The target is a bacterial MIP18 family-like domain-containing protein.

Target sequence: MTDTAAKGPERSGGPSPEEVRKALRQVRDPEINLNIIDLGLVYDIEVNEGNVDIKMTLTSPGCPAGPEILSEAEQVVRGLEGVKQVNIDLVWEPYWTPERIDPKIRAFMGF

Starting binder sequence: QSYVDRFYAAVMRIVREYGPNAPRKLLAFMFRIAAWIVRPQKAESDSDETRRTLRQLRRNLRRLRRALRRNGVADRELDREIDETLRALN

Predicted complex (target, then binder):
């Protein structure tokens, strides 16, 4: 029950995956100036109590902003109420492609 | 080819709207995406239609580079990205 889960405005059970996703929209790829959610870099979010596991990638393995992006992603998620641990798994399978970019942004770019 | 025309129009829309202040990093990224989208077509480059599409895209990329210069948007980094995109379509 969503109402019961809100036995008080803040719950100790940790954030929902959707709250994590919303927070990750604050994280931008500085080479492109688009957030990592709109770029389709976040493949999976699992939340187990306060333990957040994120599977994500980068637009290329040589991305010079990679460490900065990963550090920011960890920081914004760790800042959410009820988060105990954050684990970010950087993966290269499946390989990122432009088809993963948000459809509205693709349309703006002519794709 | 509808993609080739839409991409050209999208770049020129940004250049027209922003002039010299056009977001160069976004433009460079758009050129990288263009190369990615034609990658399956490049793998099938033995077809006449694919070769025609790639030639048209290359011509449009060169026209875009000239247009970027005329509008004060060009810089060394953006020119390098365009050259890399042209090379990827080789």
């Amino acid at each position: 029950m969503t109402d019961t889960a809100a036995k008080g405005p803040e719950r100790s059970g940790g954030p929902s995956p959707e709250e994590v996703r919303k927070a990750l929209r604050q994280v931008r790829d500085p080479e492109i100036n688009l957030n990592i959610i709109d770029l389709g870099l976040v493949y999976d979010i699992e939340v187990n109590e306060g333990n957040v596991d994120i599977k994500m990638t980068l637009t290329s393995p040589g991305c010079p902003a990679g460490p900065e992006i990963l550090s920011e992603a960890e920081q914004v998620v760790r800042g959410l109420e009820g988060v105990k641990q954050v684990n970010i798994d950087l993966v290269w399978e499946p390989y990122w492609t432009p088809e993963r970019i948000d459809p509205k942004i693709r349309a703006f770019m002519g794709f | 080819q509808s993609y080739v025309d839409r991409f050209y129009a999208a770049v020129m829309r940004i250049v027209r709207e922003y002039g010299p202040n056009a977001p160069r990093k976004l433009l460079a990224f758009m050129f990288r995406i263009a190369a990615w989208i034609v990658r399956p077509q490049k793998a099938e480059s033995d077809s006449d239609e694919t070769r025609r599409t790639l030639r048209q895209l290359r011509r449009n990329l060169r026209r875009l580079r000239r247009a970027l210069r005329r509008n004060g948007v060009a810089d060394r980094e953006l020119d390098r990205e365009i050259d890399e995109t042209l090379r990827a379509l080789n």

All structures and binding effects described here are computed predictions rather than measurements.

## Variant 1: R32K

Arg32, on the binder's second helix, only grazes target Ile32 and Thr59. What effect does R32K have on binding?

Predicted binding suffers, so the starting design remains the incumbent, the best so far. Lys32 holds no steady contact with the target, and binder Phe29 loses its contact with target Trp96. The charge is unchanged, which suggests that arginine's reach or shape helps seat this part of the helix.

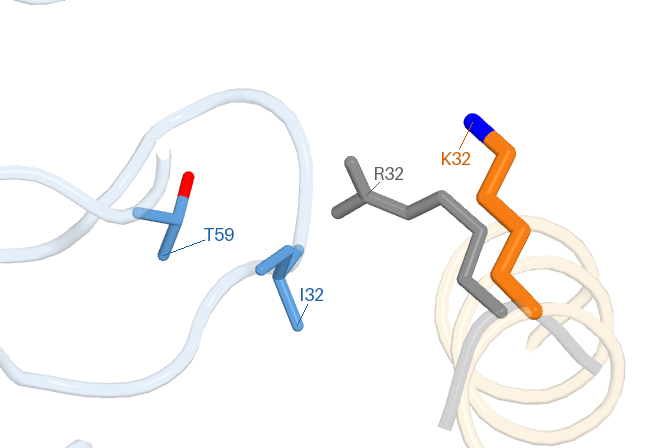
R32K is shown near target Ile32 and Thr59, with the old side chain in gray, the new one in orange and target residues in blue. Dashes in these pictures mark polar contacts in a single prediction; the description keeps to bonds found in a majority of the models.

## Variant 2: F7M/F29Y/I33M

Binder Phe7 rests against target Phe111; binder Phe29 sits among target Ile32, Leu39, Trp96, Ile101 and Met109; and binder Ile33 meets target Pro98, Met109 and Phe111. How should F7M/F29Y/I33M rank against the incumbent?

It ranks far below, with no reliable bound arrangement predicted. Tyrosine may bring a hydroxyl into a nonpolar pocket, while flexible methionines replace more rigid shapes, but the loss cannot be assigned to any one substitution.

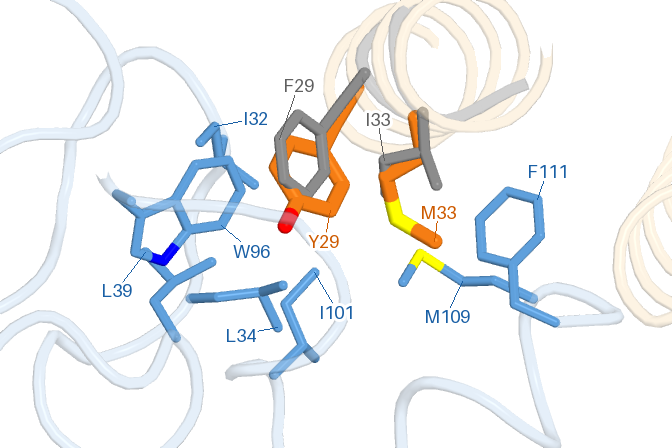
F29Y and I33M are overlaid on the incumbent's pose, among target residues including Trp96, Ile101, Met109 and Phe111.

## Variant 3: I14L

Ile14, on the binder's first helix, lies against target Phe108. Should we expect I14L to leave binding intact, or change it?

The prediction is a change for the worse. Leu14 still meets target Phe108, so the contacts do not explain the result.

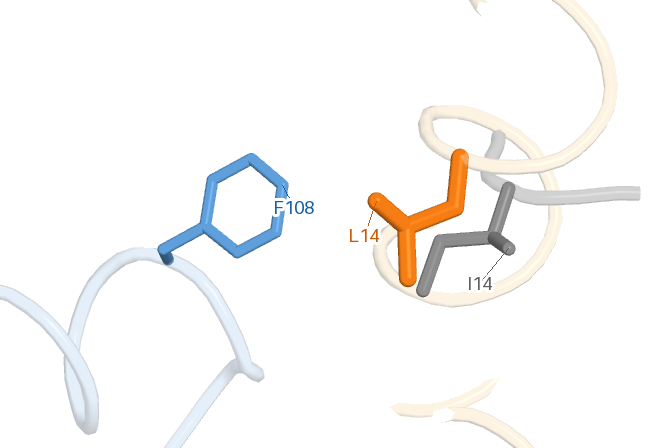
I14L is shown beside target Phe108.

## Variant 4: M30I

Met30, on the binder's second helix, contacts target Met109. What does M30I do to binding?

Predicted binding suffers greatly, and the binder can no longer be placed with confidence. Both residues are hydrophobic, so shape is the likely cause: isoleucine branches next to the backbone and may not fit where the longer, slimmer methionine does.

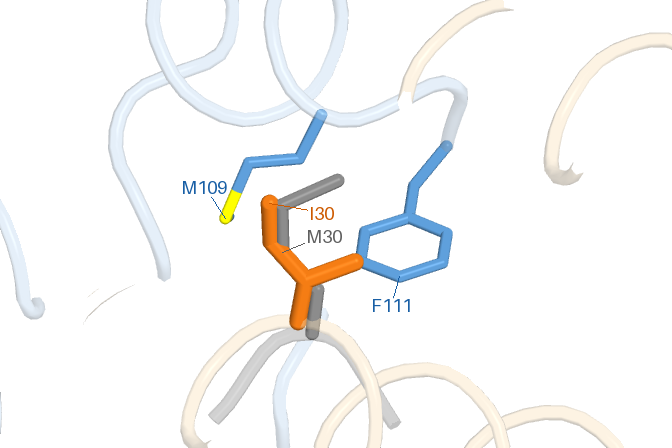
M30I is overlaid on the incumbent's pose near target Met109 and Phe111.

## Variant 5: A10P

Ala10, within the binder's first helix, sits against target Met109. Where does A10P rank relative to the incumbent?

It falls far below in predicted binding and yields no dependable complex. Proline lacks the backbone hydrogen needed for a helical hydrogen bond, so it probably distorts the helix that runs along target residues Phe108 to Phe111.

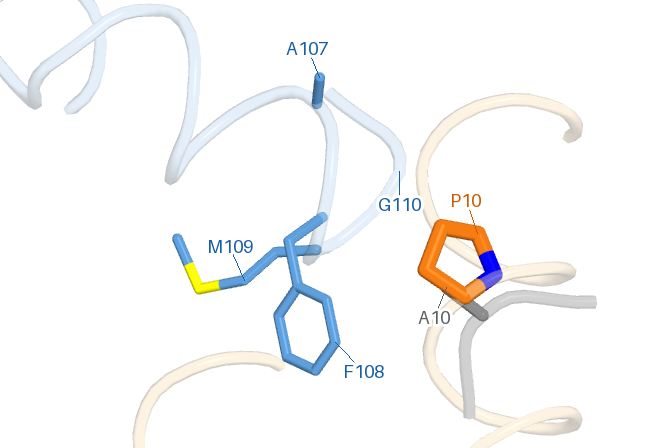
A10P is overlaid on the incumbent's pose beside target Ala107, Phe108, Met109 and Gly110.

## Variant 6: Y3M

Tyr3, near the start of the binder's first helix, makes only glancing contact with target Gly110. Is Y3M likely to alter binding?

Yes, it alters predicted binding for the better, and this variant becomes the incumbent. Met3 reaches target Phe111, as does binder Ala34, and binder Glu77 no longer lies close to the like-charged target Glu31. A flexible nonpolar chain plausibly fits around the Phe111 ring better than tyrosine, and reduced repulsion may also help.

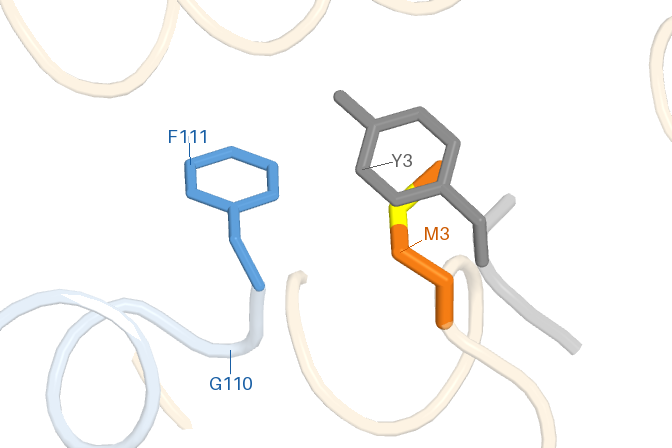
Y3M is shown with target Gly110 and Phe111.

## Variant 7: F7Y/K25V/F29V

Binder Phe7 contacts target Phe111. Binder Lys25 hydrogen-bonds to the backbone of target Pro30 and lies along Glu31, while binder Phe29 nestles among target Ile32, Leu34, Leu39, Trp96 and Ile101. How does F7Y/K25V/F29V affect binding?

Modelled binding suffers badly, leaving the binder's placement uncertain. Valine cannot make lysine's side-chain hydrogen bond and probably underfills the pocket around position 29, while tyrosine adds polarity at a nonpolar contact. Their separate effects are unknown.

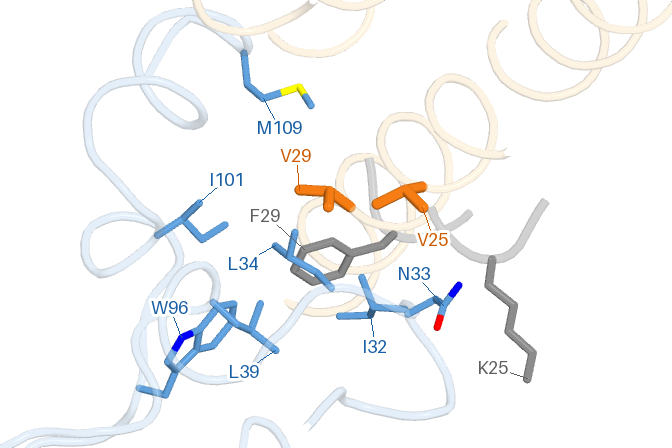
F29V and K25V are shown with target residues including Ile32, Leu34, Leu39 and Trp96.

## Variant 8: I33Q

Ile33, on the binder's second helix, fits between target Pro98, Met109 and Phe111. How should I33Q rank against the incumbent?

It is predicted to rank far below, with no trustworthy bound structure. Glutamine's amide would likely give up its hydrogen bonds to water and find few replacements among these nonpolar side chains.

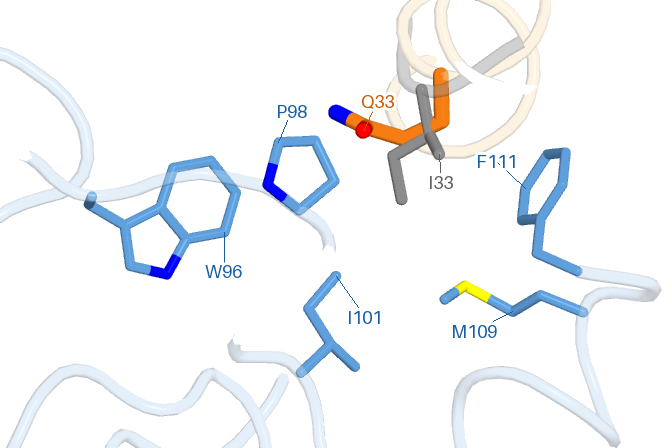
I33Q is overlaid on the incumbent's pose among target Trp96, Pro98, Ile101, Met109 and Phe111.

## Variant 9: F7Y/K25E/M30R

Binder Phe7 and Met30 touch target Phe111 and Met109 respectively, and binder Lys25 engages target Pro30 and Glu31. Would F7Y/K25E/M30R preserve binding or change it?

It changes predicted binding much for the worse, and no convincing complex emerges. Glu25 could repel target Glu31, and Arg30 could bury a charge against target Met109. Neither effect can be separated from the other, or from that of the added hydroxyl at position 7.

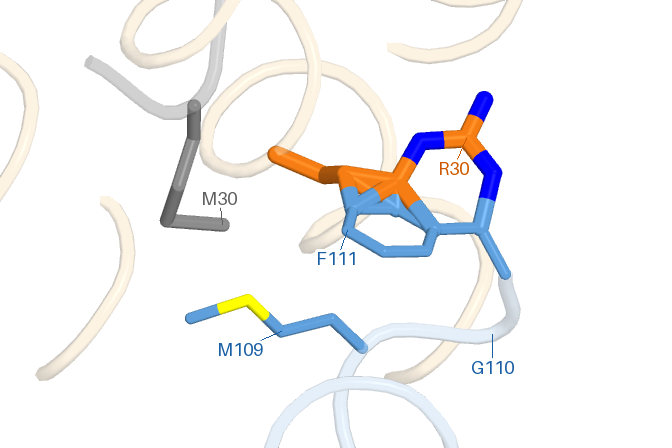
M30R is shown near target Met109, Gly110 and Phe111.

## Variant 10: I37E

Ile37, late in the binder's second helix, leans on target Phe111. What is the effect of I37E on binding?

Predicted binding improves, and I37E joins Y3M in the incumbent. Glu37 keeps the contact with target Phe111 and adds a salt bridge to target Arg106. The position seems to border the hydrophobic patch, where glutamate's methylene groups can touch the ring while its carboxylate finds an opposite charge.

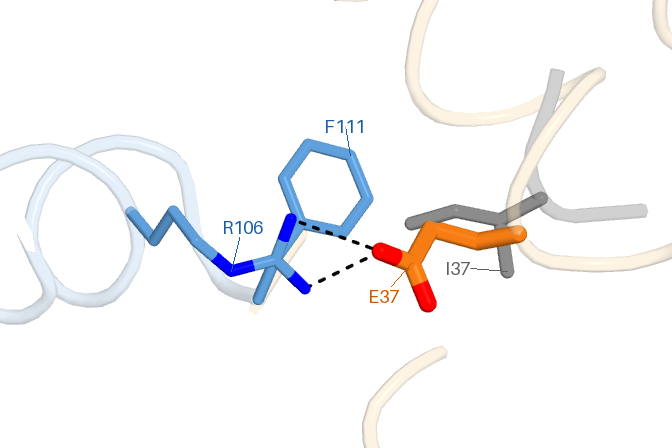
I37E is shown with target Arg106 and Phe111.

## Variant 11: F7V

Phe7, on the binder's first helix, sets its ring against target Phe111. Where should F7V be placed relative to the incumbent?

The prediction puts it far below, without a well-defined binding position. This substitution stands alone, so it shows that position 7 matters in its own right. Valine is hydrophobic but probably too short to replace the contact between the rings.

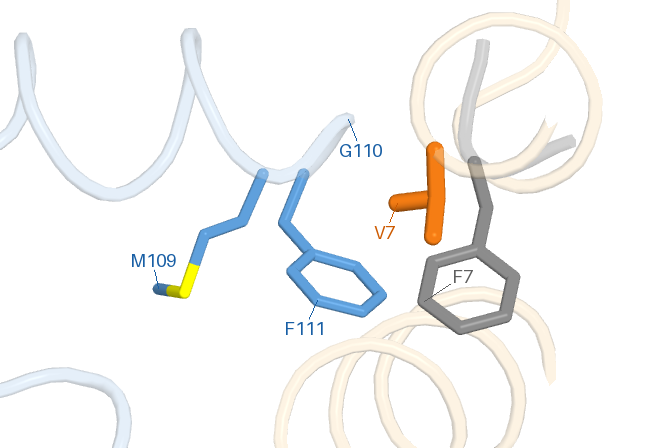
F7V is overlaid on the incumbent's pose near target Met109, Gly110 and Phe111.

## Variant 12: F29I

Phe29, on the binder's second helix, occupies the pocket lined by target Ile32, Leu39, Trp96 and Ile101. Should we expect binding to stay the same with F29I?

No, it is predicted to become much worse, and the bound geometry is unresolved. Hydrophobicity alone appears insufficient: the pocket probably needs the size and flat face of the ring, which isoleucine cannot supply.

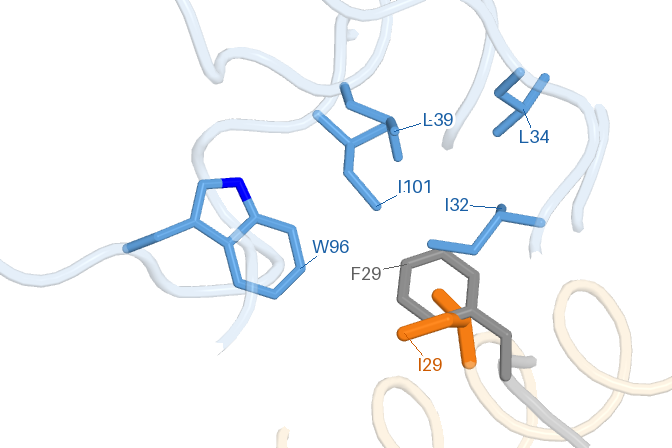
F29I is shown among target Ile32, Leu34, Leu39, Trp96 and Ile101.

## Variant 13: A34Y

Ala34, on the binder's second helix, touches target Phe111. How does binding respond to A34Y?

Predicted binding is essentially unaltered, and the incumbent keeps alanine. Tyr34 also touches target Phe111 but gains no other partner, suggesting that there is room for the ring and little benefit from it.

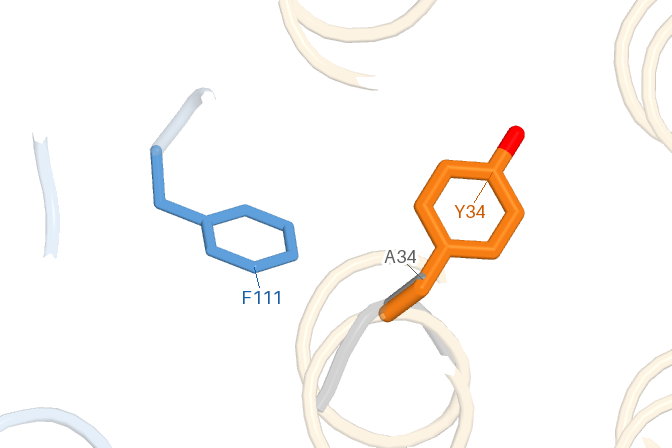
A34Y is shown beside target Phe111.

## Variant 14: P40K

Pro40, toward the end of the binder's second helix, has no lasting contact with the target. How should P40K rank against the incumbent?

It ranks above in predicted binding and is carried forward with Y3M and I37E. Lys40 forms a salt bridge with target Glu99. That pairing is the likely source of the gain, although removing proline may also steady the helix.

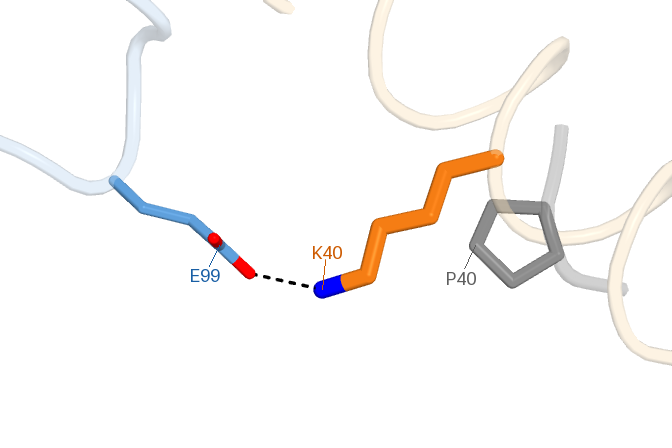
P40K is shown with target Glu99.

## Variant 15: W36T

Trp36, on the binder's second helix, lies across target Thr97, Pro98 and Glu99. Does W36T leave binding intact, or change it?

It makes predicted binding far worse, with no reliable placement on the target. Aromatic rings pair well with proline, and the small threonine probably cannot cover the surface that tryptophan spans around target Pro98.

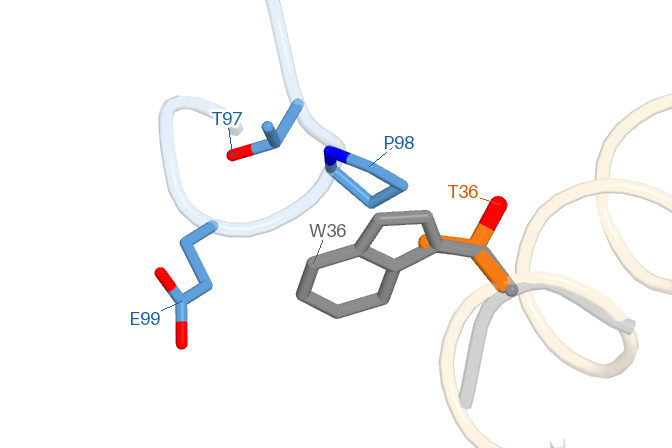
W36T is overlaid on the incumbent's pose beside target Thr97, Pro98 and Glu99.

## Variant 16: W36K

Binder Trp36 still covers target Thr97, Pro98 and Glu99. What effect does W36K have?

Computed binding suffers severely, and the complex is again uncertain. Lysine is long and could in principle pair with target Glu99. Its failure alongside threonine suggests that a broad ring surface matters more here than length or complementary charge.

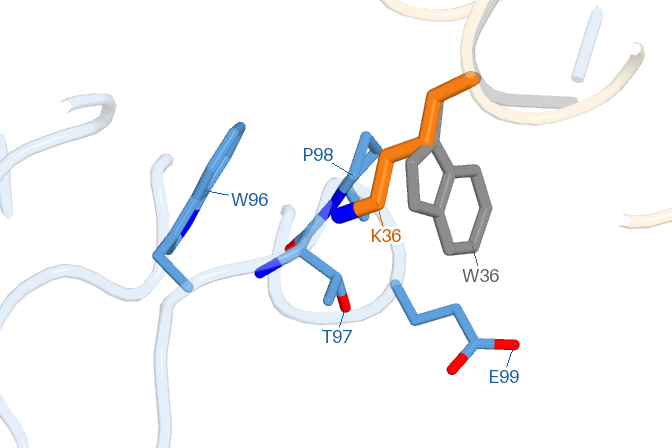
W36K is overlaid on the incumbent's pose near target Trp96, Thr97, Pro98 and Glu99.

## Variant 17: F29G/A34L/E37Q

Binder Phe29 fills the pocket of target Ile32, Leu34, Leu39, Trp96 and Ile101. Binder Ala34 and Glu37 touch target Phe111, and Glu37 also pairs with target Arg106. Where does F29G/A34L/E37Q rank against the incumbent?

It ranks far below, and no credible bound structure is predicted. Glycine would empty the pocket and loosen the helix, and glutamine would forfeit the salt bridge. The F29I result makes F29G a likely contributor, but no substitution is isolated here.

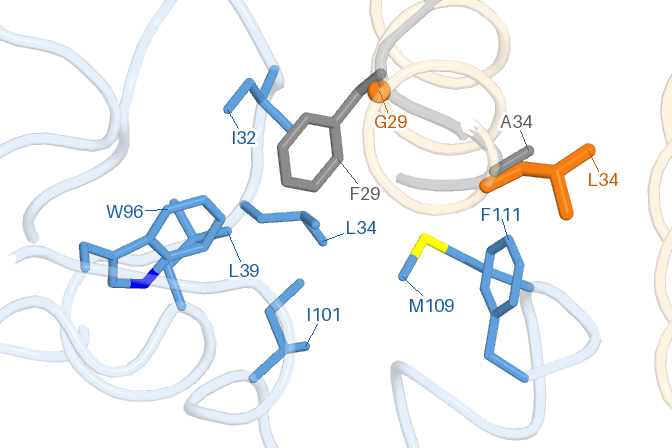
F29G and A34L are overlaid on the incumbent's pose, with target residues including Leu39, Trp96, Ile101 and Phe111.

## Variant 18: V4A/R32M/D48P

In the incumbent, binder Arg32 hydrogen-bonds to the backbone of target Thr59. Val4 and Asp48, on the binder's first and third helices, make no persistent target contact. Should we expect V4A/R32M/D48P to change binding?

Yes, the predicted change is for the better, and all three substitutions are kept. Met32 gives up the hydrogen bond and rests against target Trp96, while Ala4 and Pro48 form no steady contacts. Methionine may extend the hydrophobic interface in a way that lysine did not, but the other substitutions could contribute through the binder's fold.

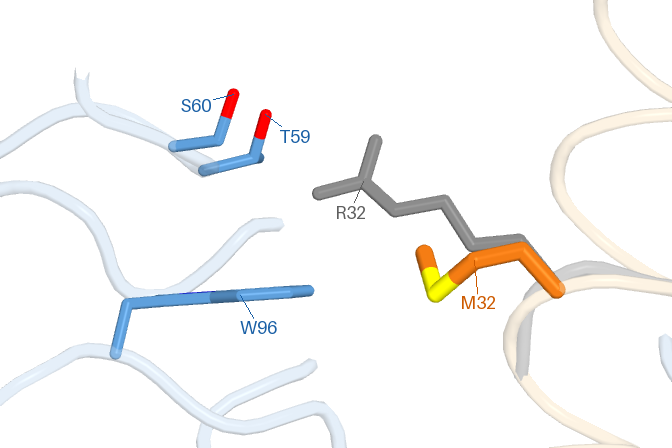
R32M is shown with target Thr59, Ser60 and Trp96.

## What this target wants from a binder

The best design overall carries Y3M/V4A/R32M/I37E/P40K/D48P. It ranks far above the start in predicted binding, and its interface is modelled with confidence.

Final binder sequence: QSMADRFYAAVMRIVREYGPNAPRKLLAFMFMIAAWEVRKQKAESDSPETRRTLRQLRRNLRRLRRALRRNGVADRELDREIDETLRALN

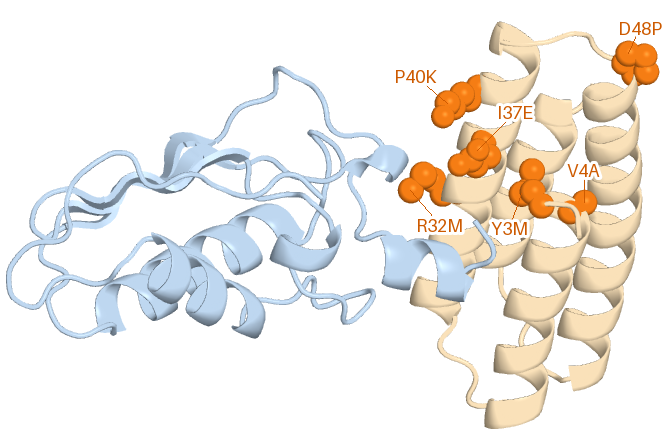
The whole final complex is shown with the target in pale blue, the binder in pale orange and the side chains that differ from the start as orange spheres.

The predictions favor a closely fitted hydrophobic core presented by two helices. Its aromatic anchors are binder Phe7 against target Phe111, binder Phe29 in the pocket beside target Trp96, and binder Trp36 across target Pro98. Between them, the binder does best with an unbranched methionine at position 30 and a nonpolar isoleucine at 33. Along its first helix, alanine is preferred to proline at 10, and isoleucine to leucine at 14.

Around this core, the predictions favor binder Met3 against target Phe111 and, less certainly, binder Met32 against target Trp96. Charges help at the margins, where binder Glu37 meets target Arg106 and binder Lys40 meets target Glu99. Binder Lys25 also pairs with target Glu31 in the final model, though it is never varied alone. Position 34 accepts either alanine or tyrosine.

The changes to avoid, by these predictions, are shrinking the aromatic anchors, putting polar or charged groups into the core, and placing proline in the middle of an interface helix. Even swaps between similar hydrophobic residues call for care, because this surface appears to select for shape as well as chemistry.